# Side-chain substitutions in a minibinder against TusC

A phenylalanine juts from a helix of TusC, a sulfurtransferase complex subunit from Pseudoalteromonas, amid methionine and isoleucine side chains with charged residues nearby. A 92-residue minibinder covers this site with two helices and part of a sheet. All structures and outcomes here are computed, and none has been measured at the bench.

Target sequence: MNNILVISKHGPYHQQSLRESLDMVLIFAAIDQQVIWLLEGAAVLSLVKNQRPSVQQQKDFTKAIGMLEIYDIESVYVCADALNKHGLSTDDLAIEVQIAYDNDKRALIKQVDKVVTL

Starting binder: GLYSKNYPYSAEIISEGETVIFEGKTFDDLIELIKKEKNKKNYDELEMIFFRRVGDKLEEYLKFKRKSGEEFLKKIVDAYFKMKKIEKELNQ

Computed backbone of the complex, before any changes:
Amino acid sequence: MNNILVISKHGPYHQQSLRESLDMVLIFAAIDQQVIWLLEGAAVLSLVKNQRPSVQQQKDFTKAIGMLEIYDIESVYVCADALNKHGLSTDDLAIEVQIAYDNDKRALIKQVDKVVTL
Amino acid sequence: GLYSKNYPYSAEIISEGETVIFEGKTFDDLIELIKKEKNKKNYDELEMIFFRRVGDKLEEYLKFKRKSGEEFLKKIVDAYFKMKKIEKELNQ
Repeated sequence: MNNILVISKHGPYHQQSLRESLDMVLIFAAIDQQVIWLLEGAAVLSLVKNQRPSVQQQKDFTKAIGMLEIYDIESVYVCADALNKHGLSTDDLAIEVQIAYDNDKRALIKQVDKVVTL
Repeated sequence: GLYSKNYPYSAEIISEGETVIFEGKTFDDLIELIKKEKNKKNYDELEMIFFRRVGDKLEEYLKFKRKSGEEFLKKIVDAYFKMKKIEKELNQ
């Protein structure tokens, strides 16, 4: 069993890499790995709920994040600085997340066997 | 070098002294190649390594050792298709 931290840094304009992060999280969790997903920077914007589907590339991603609940994945973190920079709270997000401050990010990096940044 | 920047995802299956290498432009492409290999060969004990290109380097990010490679590859493929089936249903 590996402990894996997947870090997503790119926002909705780089939907392919964010979608690949989600696919990795889901597949590796399904094969009994301990996966933690951390969203930083503009990536947190991809989780904002109630978005109008006027931007087609975001529609498919928003539906795909619903798969986290189906796979019972609860270890999703968002960067506190990213939330603050964009004027967001966790209530603005479509899924339940944990907030990661700088010390939490350092702890996550130290506790896992592998870090993959996309 | 033998590795191409066009294939940022790769994996290796090592079994009975033989190595099979997979390269994909996307993670989805990589998993499709793994599915094709699973359909061609039943694996007993295997080691499987996942790599990702970071800049000019190919970095290992996951390594598995399994006594039943057939069972392990089935889990990967089944999870991938379950995910794709659910995604199609959500889009309809």

Each step makes one substitution in the reference, meaning the best design so far.

## Step 1: Leu90→Gln

Binder Leu90, late in helix 2, rests against target Lys63. Glutamine here is predicted to be neutral, so the starting design remains the reference. Gln90 makes no lasting contact, which suggests that this peripheral packing contributes little.

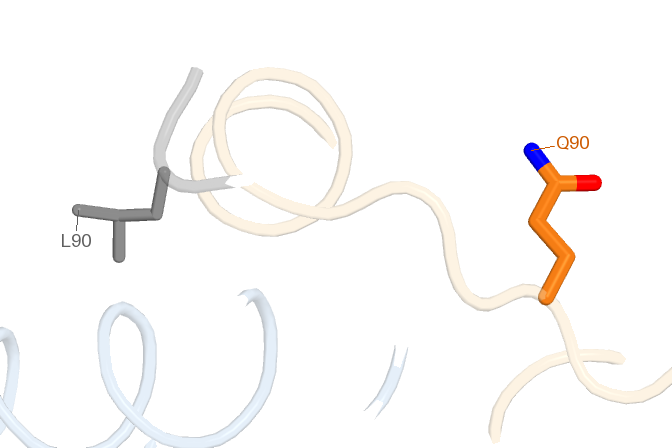
Leu90→Gln, with the old binder overlaid on the new pose, the old side chain gray and the new one orange; target residues, blue in other close-ups, are too distant to appear. Throughout, dashed lines are the polar contacts of just the one model drawn; the text counts only contacts that most of the models share.

## Step 2: Tyr9→Phe

On strand 1, binder Tyr9 hydrogen-bonds to target Glu20 and lies against Glu20 and Met24. The modelled interface holds level without the hydroxyl, and tyrosine stays. Phe9 keeps the packing and reaches target Leu118, so the hydrogen bond appears dispensable or compensated.

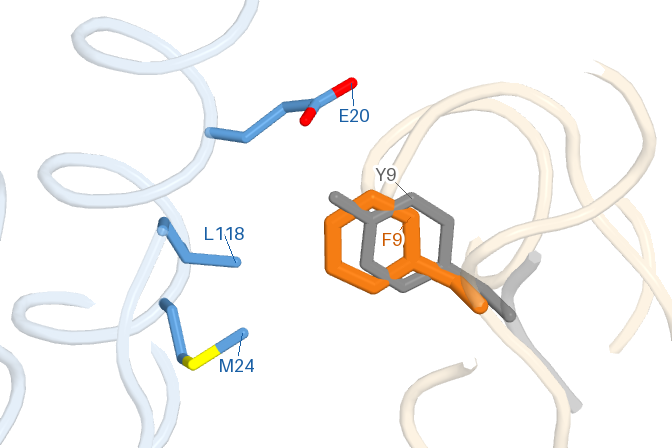
Tyr9→Phe beside target Glu20, Met24 and Leu118.

## Step 3: Lys82→Trp

Binder Lys82, in helix 2, only grazes target Tyr71. Tryptophan is predicted to be deleterious and is dropped. The variant cannot be placed reliably on the target; perhaps the rigid indole is too bulky here.

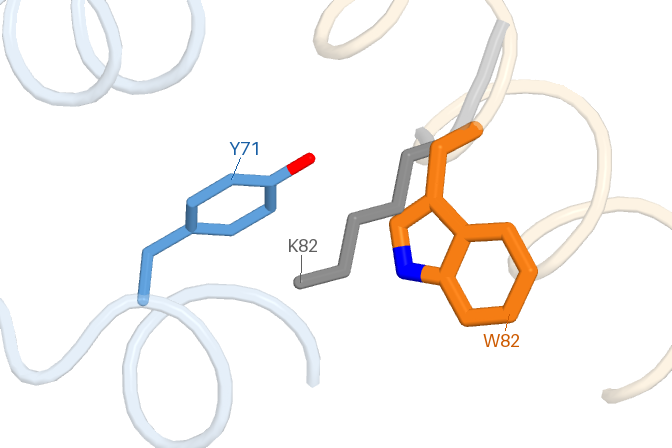
Lys82→Trp overlaid on the earlier pose, with target Tyr71.

## Step 4: Phe72→Tyr

The ring of binder Phe72, in helix 2, leans on target Ile31. Adding a hydroxyl leaves the modelled interface about as good, and the reference stands. Tyr72 still meets Ile31, as its similar shape would suggest. Elsewhere, binder Glu60 gains a salt bridge to target Lys114, and binder Leu62 replaces Phe64 against target Gln33.

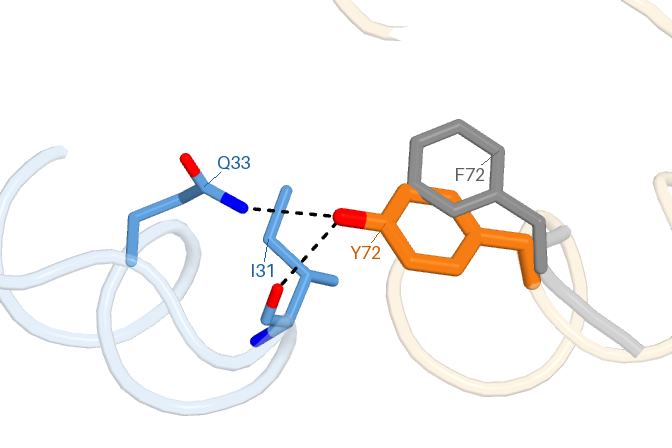
Phe72→Tyr with target Ile31 and Gln33.

## Step 5: Thr26→Lys

From a binder loop, Thr26 brushes target Gln16 and Glu20. The substitution is predicted to be neutral and is not kept. Lys26 settles against Gln16 but forms no salt bridge with Glu20, which may be why its charge brings nothing.

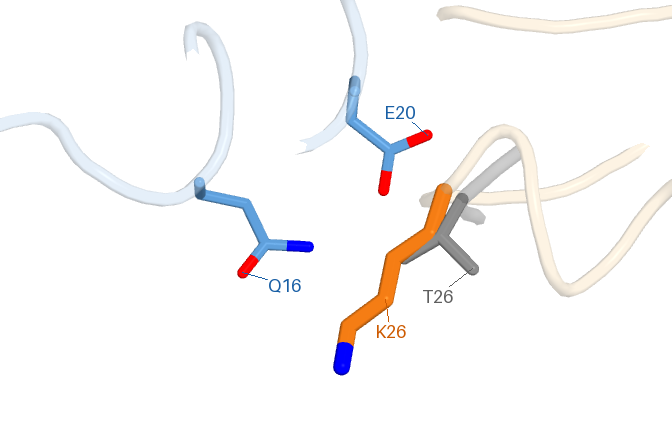
Thr26→Lys near target Gln16 and Glu20.

## Step 6: Tyr61→Ile

Binder Tyr61, on strand 4, contacts target Met24, Phe28 and Val116. With isoleucine the modelled interface improves, and this variant becomes the reference. Ile61 keeps Phe28 and Val116 while giving up Met24. A smaller side chain may fit more comfortably, and β-branched residues generally suit strands.

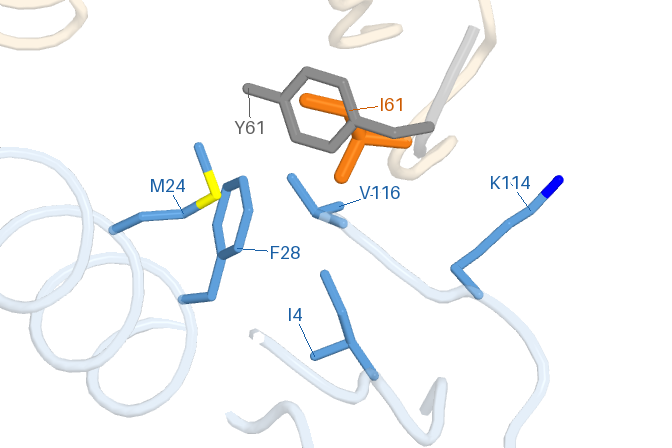
Tyr61→Ile among target Ile4, Met24, Phe28, Lys114 and Val116.

## Step 7: Phe72→Pro

Proline replaces the binder ring that sits against target Ile31. The predicted effect is neutral, and Phe72 is retained. Pro72 has no persistent target contact, and some packing on target Asp23 and Phe28 disappears. However, binder Lys75 now reaches Ile31, and binder Lys63 makes a backbone hydrogen bond to target Asn2. These shifts may compensate, although proline remains a risk in a helix.

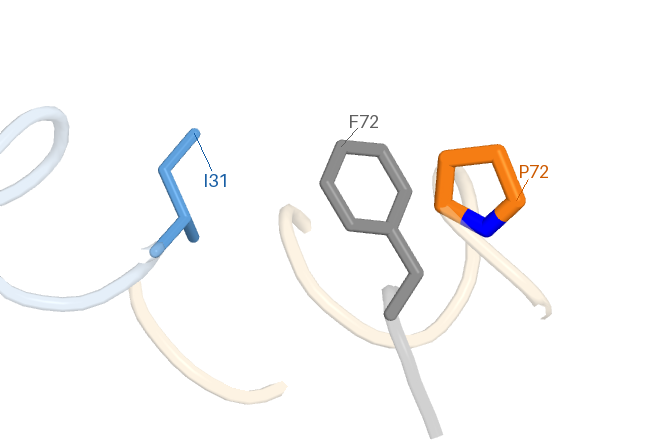
Phe72→Pro next to target Ile31.

## Step 8: Arg52→Phe

On strand 3, binder Arg52 hydrogen-bonds to the backbone of target Thr117 and touches Leu118. The modelled interface neither improves nor deteriorates, so arginine stays. Phe52 lies against target Val116 and Leu118, while binder Ile61 loses target Phe28. Trading the hydrogen bond for nonpolar contact seems roughly even.

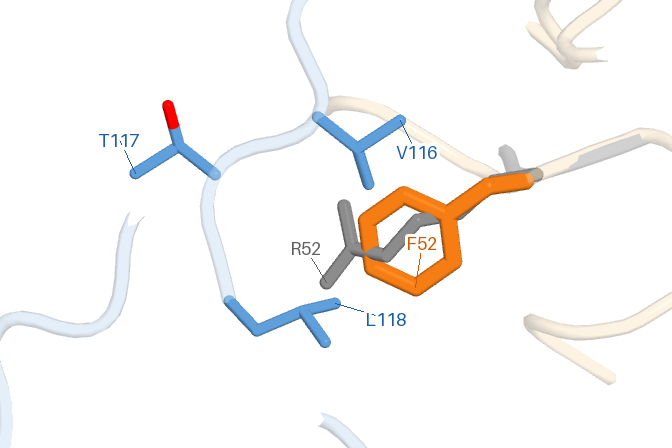
Arg52→Phe alongside target Val116, Thr117 and Leu118.

## Step 9: Ile61→Glu

Binder Ile61 contacts target Phe28 and Val116. Despite its charge, glutamate is predicted to be neutral; the reference keeps isoleucine. Glu61 loses that packing but makes a backbone hydrogen bond to target Lys114, which binder Leu62 now also touches. Since such different residues do equally well, the gain in step 6 may owe more to removing tyrosine than to isoleucine itself.

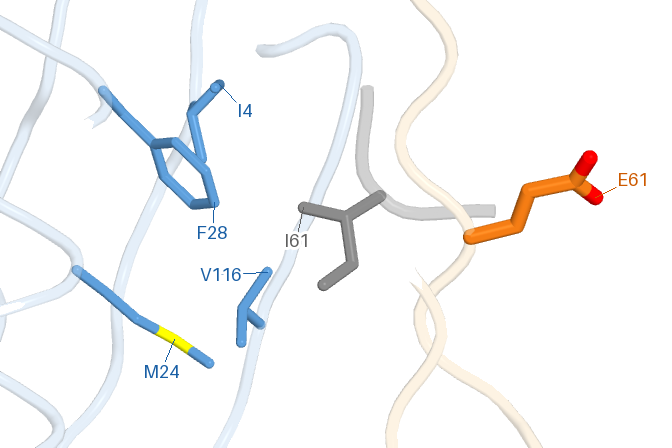
Ile61→Glu with target Ile4, Met24, Phe28 and Val116.

## Step 10: Phe27→Ile

Binder Phe27, in helix 1, spans target Asp23, Met24, Ile27 and Phe28. The modelled interface deteriorates with isoleucine, which is rejected. The shorter side chain reaches only Asp23 and Met24. The ring probably matters for covering the hydrophobic center, and new contacts from binder Ala79 and Met83 to target Tyr71 do not make up the loss.

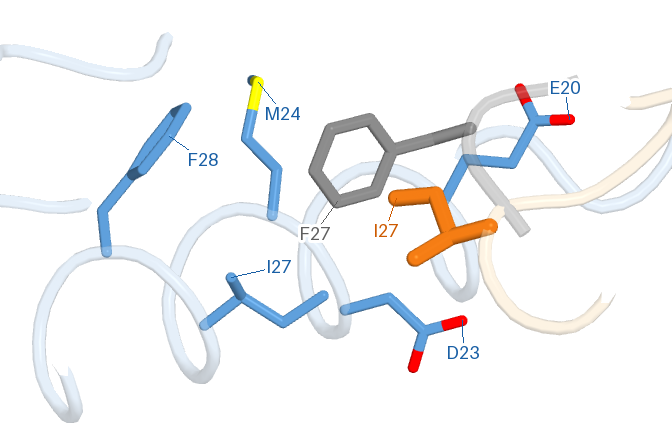
Binder Phe27→Ile facing target Glu20, Asp23, Met24, Ile27 and Phe28.

## Step 11: Phe64→Ile

On strand 4, binder Phe64 meets target Ile31 and Gln33. Isoleucine is predicted to be beneficial and joins Ile61 in the reference. Ile64 has the same partners, so the contacts do not explain the gain. Better fit or strand preference is possible.

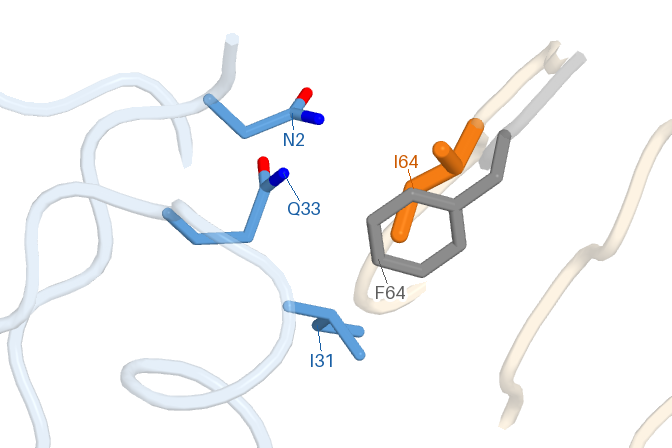
Phe64→Ile near target Asn2, Ile31 and Gln33.

## Step 12: Arg66→Leu

Further along that strand, binder Arg66 skims target Ile31, Asp32 and Gln33. With leucine the modelled interface deteriorates sharply, and the substitution is discarded. No dependable binding arrangement emerges. Such light contacts hardly account for the loss, though arginine may complement Asp32 electrostatically or support the binder's fold.

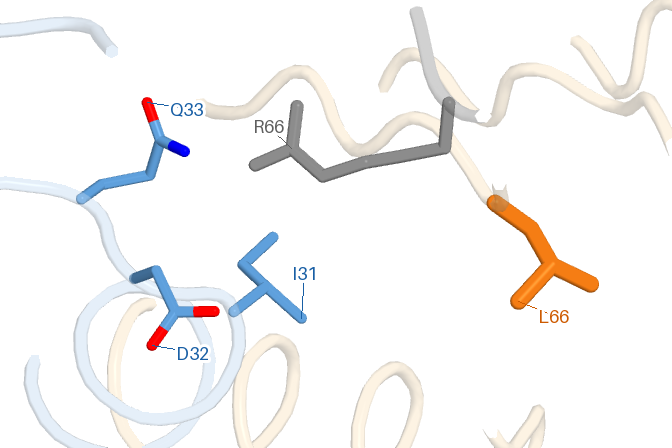
Arg66→Leu superposed on the earlier pose, with target Ile31, Asp32 and Gln33.

## Step 13: Lys82→Leu

In the current reference, binder Lys82 lies against target Met67. Leucine is predicted to be neutral, so lysine remains. Leu82 touches target Met67 and Ile70, and binder Arg52 picks up target Val116. The charge seems unnecessary, consistent with bulk being tryptophan's problem.

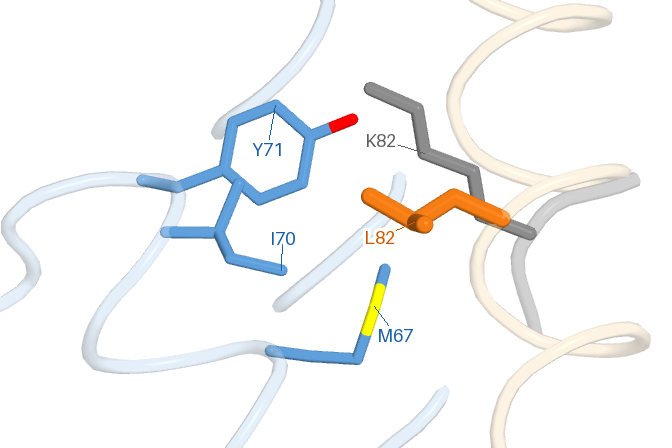
Lys82→Leu beside target Met67, Ile70 and Tyr71.

## Step 14: Arg66→Tyr

Tyrosine replaces binder Arg66 at its glancing contact with target Ile31, Asp32 and Gln33. This is predicted to be strongly deleterious, and arginine stays. Again the complex has no trustworthy placement. With both aliphatic and aromatic replacements faring badly, arginine's charge or flexible reach probably matters.

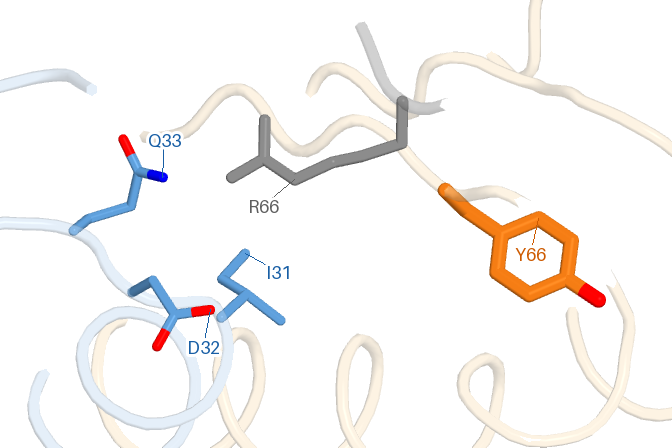
Arg66→Tyr superposed on the earlier pose, near target Ile31, Asp32 and Gln33.

## Step 15: Glu87→Phe

Binder Glu87, in helix 2, forms a salt bridge with target Arg19 while sitting near the like charge of target Asp60. The modelled interface improves greatly, making this variant the reference. Phe87 nestles among target Gln15, Leu18, Arg19, Leu22, Phe61 and Ala64. Filling this largely nonpolar pocket and relieving repulsion probably outweigh the lost salt bridge.

Elsewhere, binder Asp28 gains a hydrogen bond to target Gln16, and binder Arg66 gains one to the backbone of target Ile31. Binder Ala79 takes over contact with target Ile27 from Phe27 and Met83.

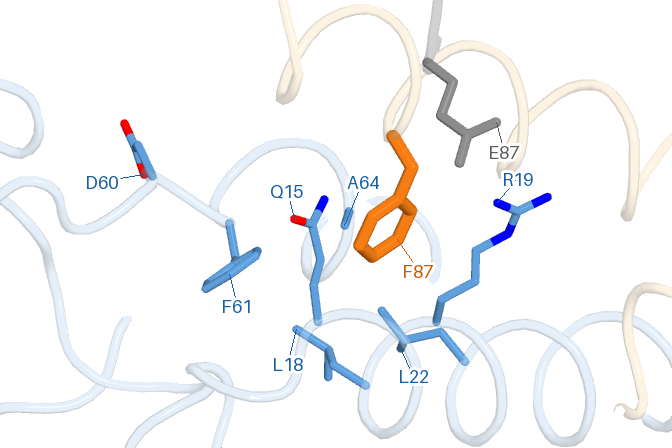
Glu87→Phe among target Gln15, Leu18, Arg19, Leu22, Asp60, Phe61 and Ala64.

## Step 16: Phe72→Leu

Binder Phe72 still rests on target Ile31. Leucine is predicted to be deleterious and is not adopted. Leu72 keeps that contact, but the binder's Asp28, Glu60 and Lys82 lose interactions with target Arg19, Lys114 and Tyr71, respectively. A subtle shift of the whole binder may be responsible. Since proline is tolerated in an earlier reference, a strict need for a ring does not follow.

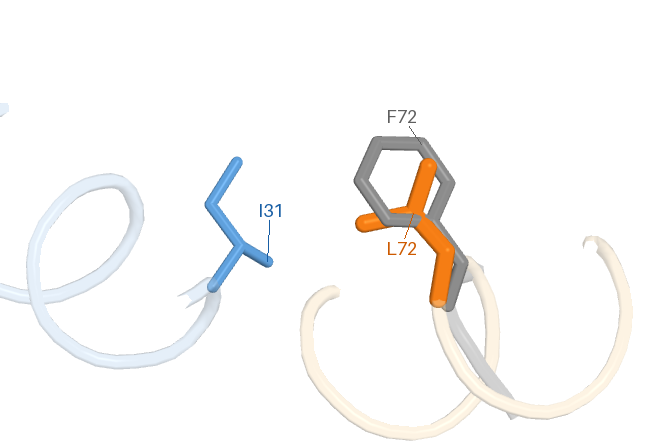
Phe72→Leu against target Ile31.

## Tyr61→Ile/Phe64→Ile/Glu87→Phe

The best design overall comes from step 15 and carries these three substitutions. Its interface is confidently modelled and predicted to be far better than the starting one.

Final binder: GLYSKNYPYSAEIISEGETVIFEGKTFDDLIELIKKEKNKKNYDELEMIFFRRVGDKLEEILKIKRKSGEEFLKKIVDAYFKMKKIFKELNQ

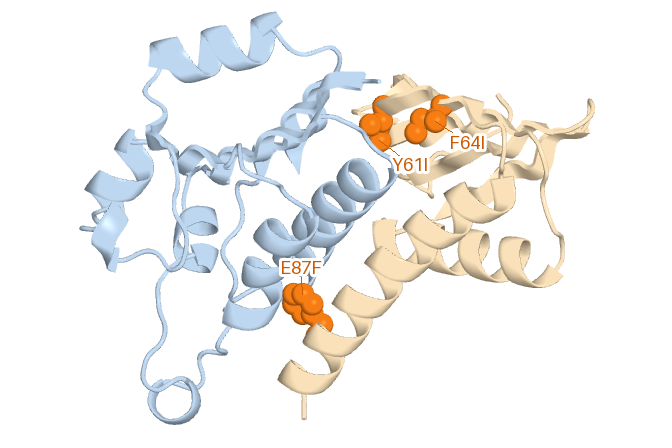
The final complex, with the target pale blue, the binder pale orange and the side chains that differ from the start as orange spheres.

## What TusC wants from a binder

The predictions favor hydrophobic coverage along the target helix that bears Phe28. Binder position 87 does much better with phenylalanine, in the pocket by target Leu18, Leu22 and Phe61, than with a salt-bridging glutamate. Binder position 27 favors a ring over target Met24 and Phe28. On the binder's strand 4, isoleucine is preferred to the starting aromatics at 61 and 64, although glutamate serves equally at 61.

At the margins, the predictions favor keeping binder Arg66 near target Ile31 and Asp32, and retaining Phe72 in the final design. Binder positions 9, 26, 52 and 90 tolerate the substitutions tried. The changes to avoid in the binder are leucine or tyrosine at 66 above all, along with isoleucine at 27, tryptophan at 82 and leucine at 72.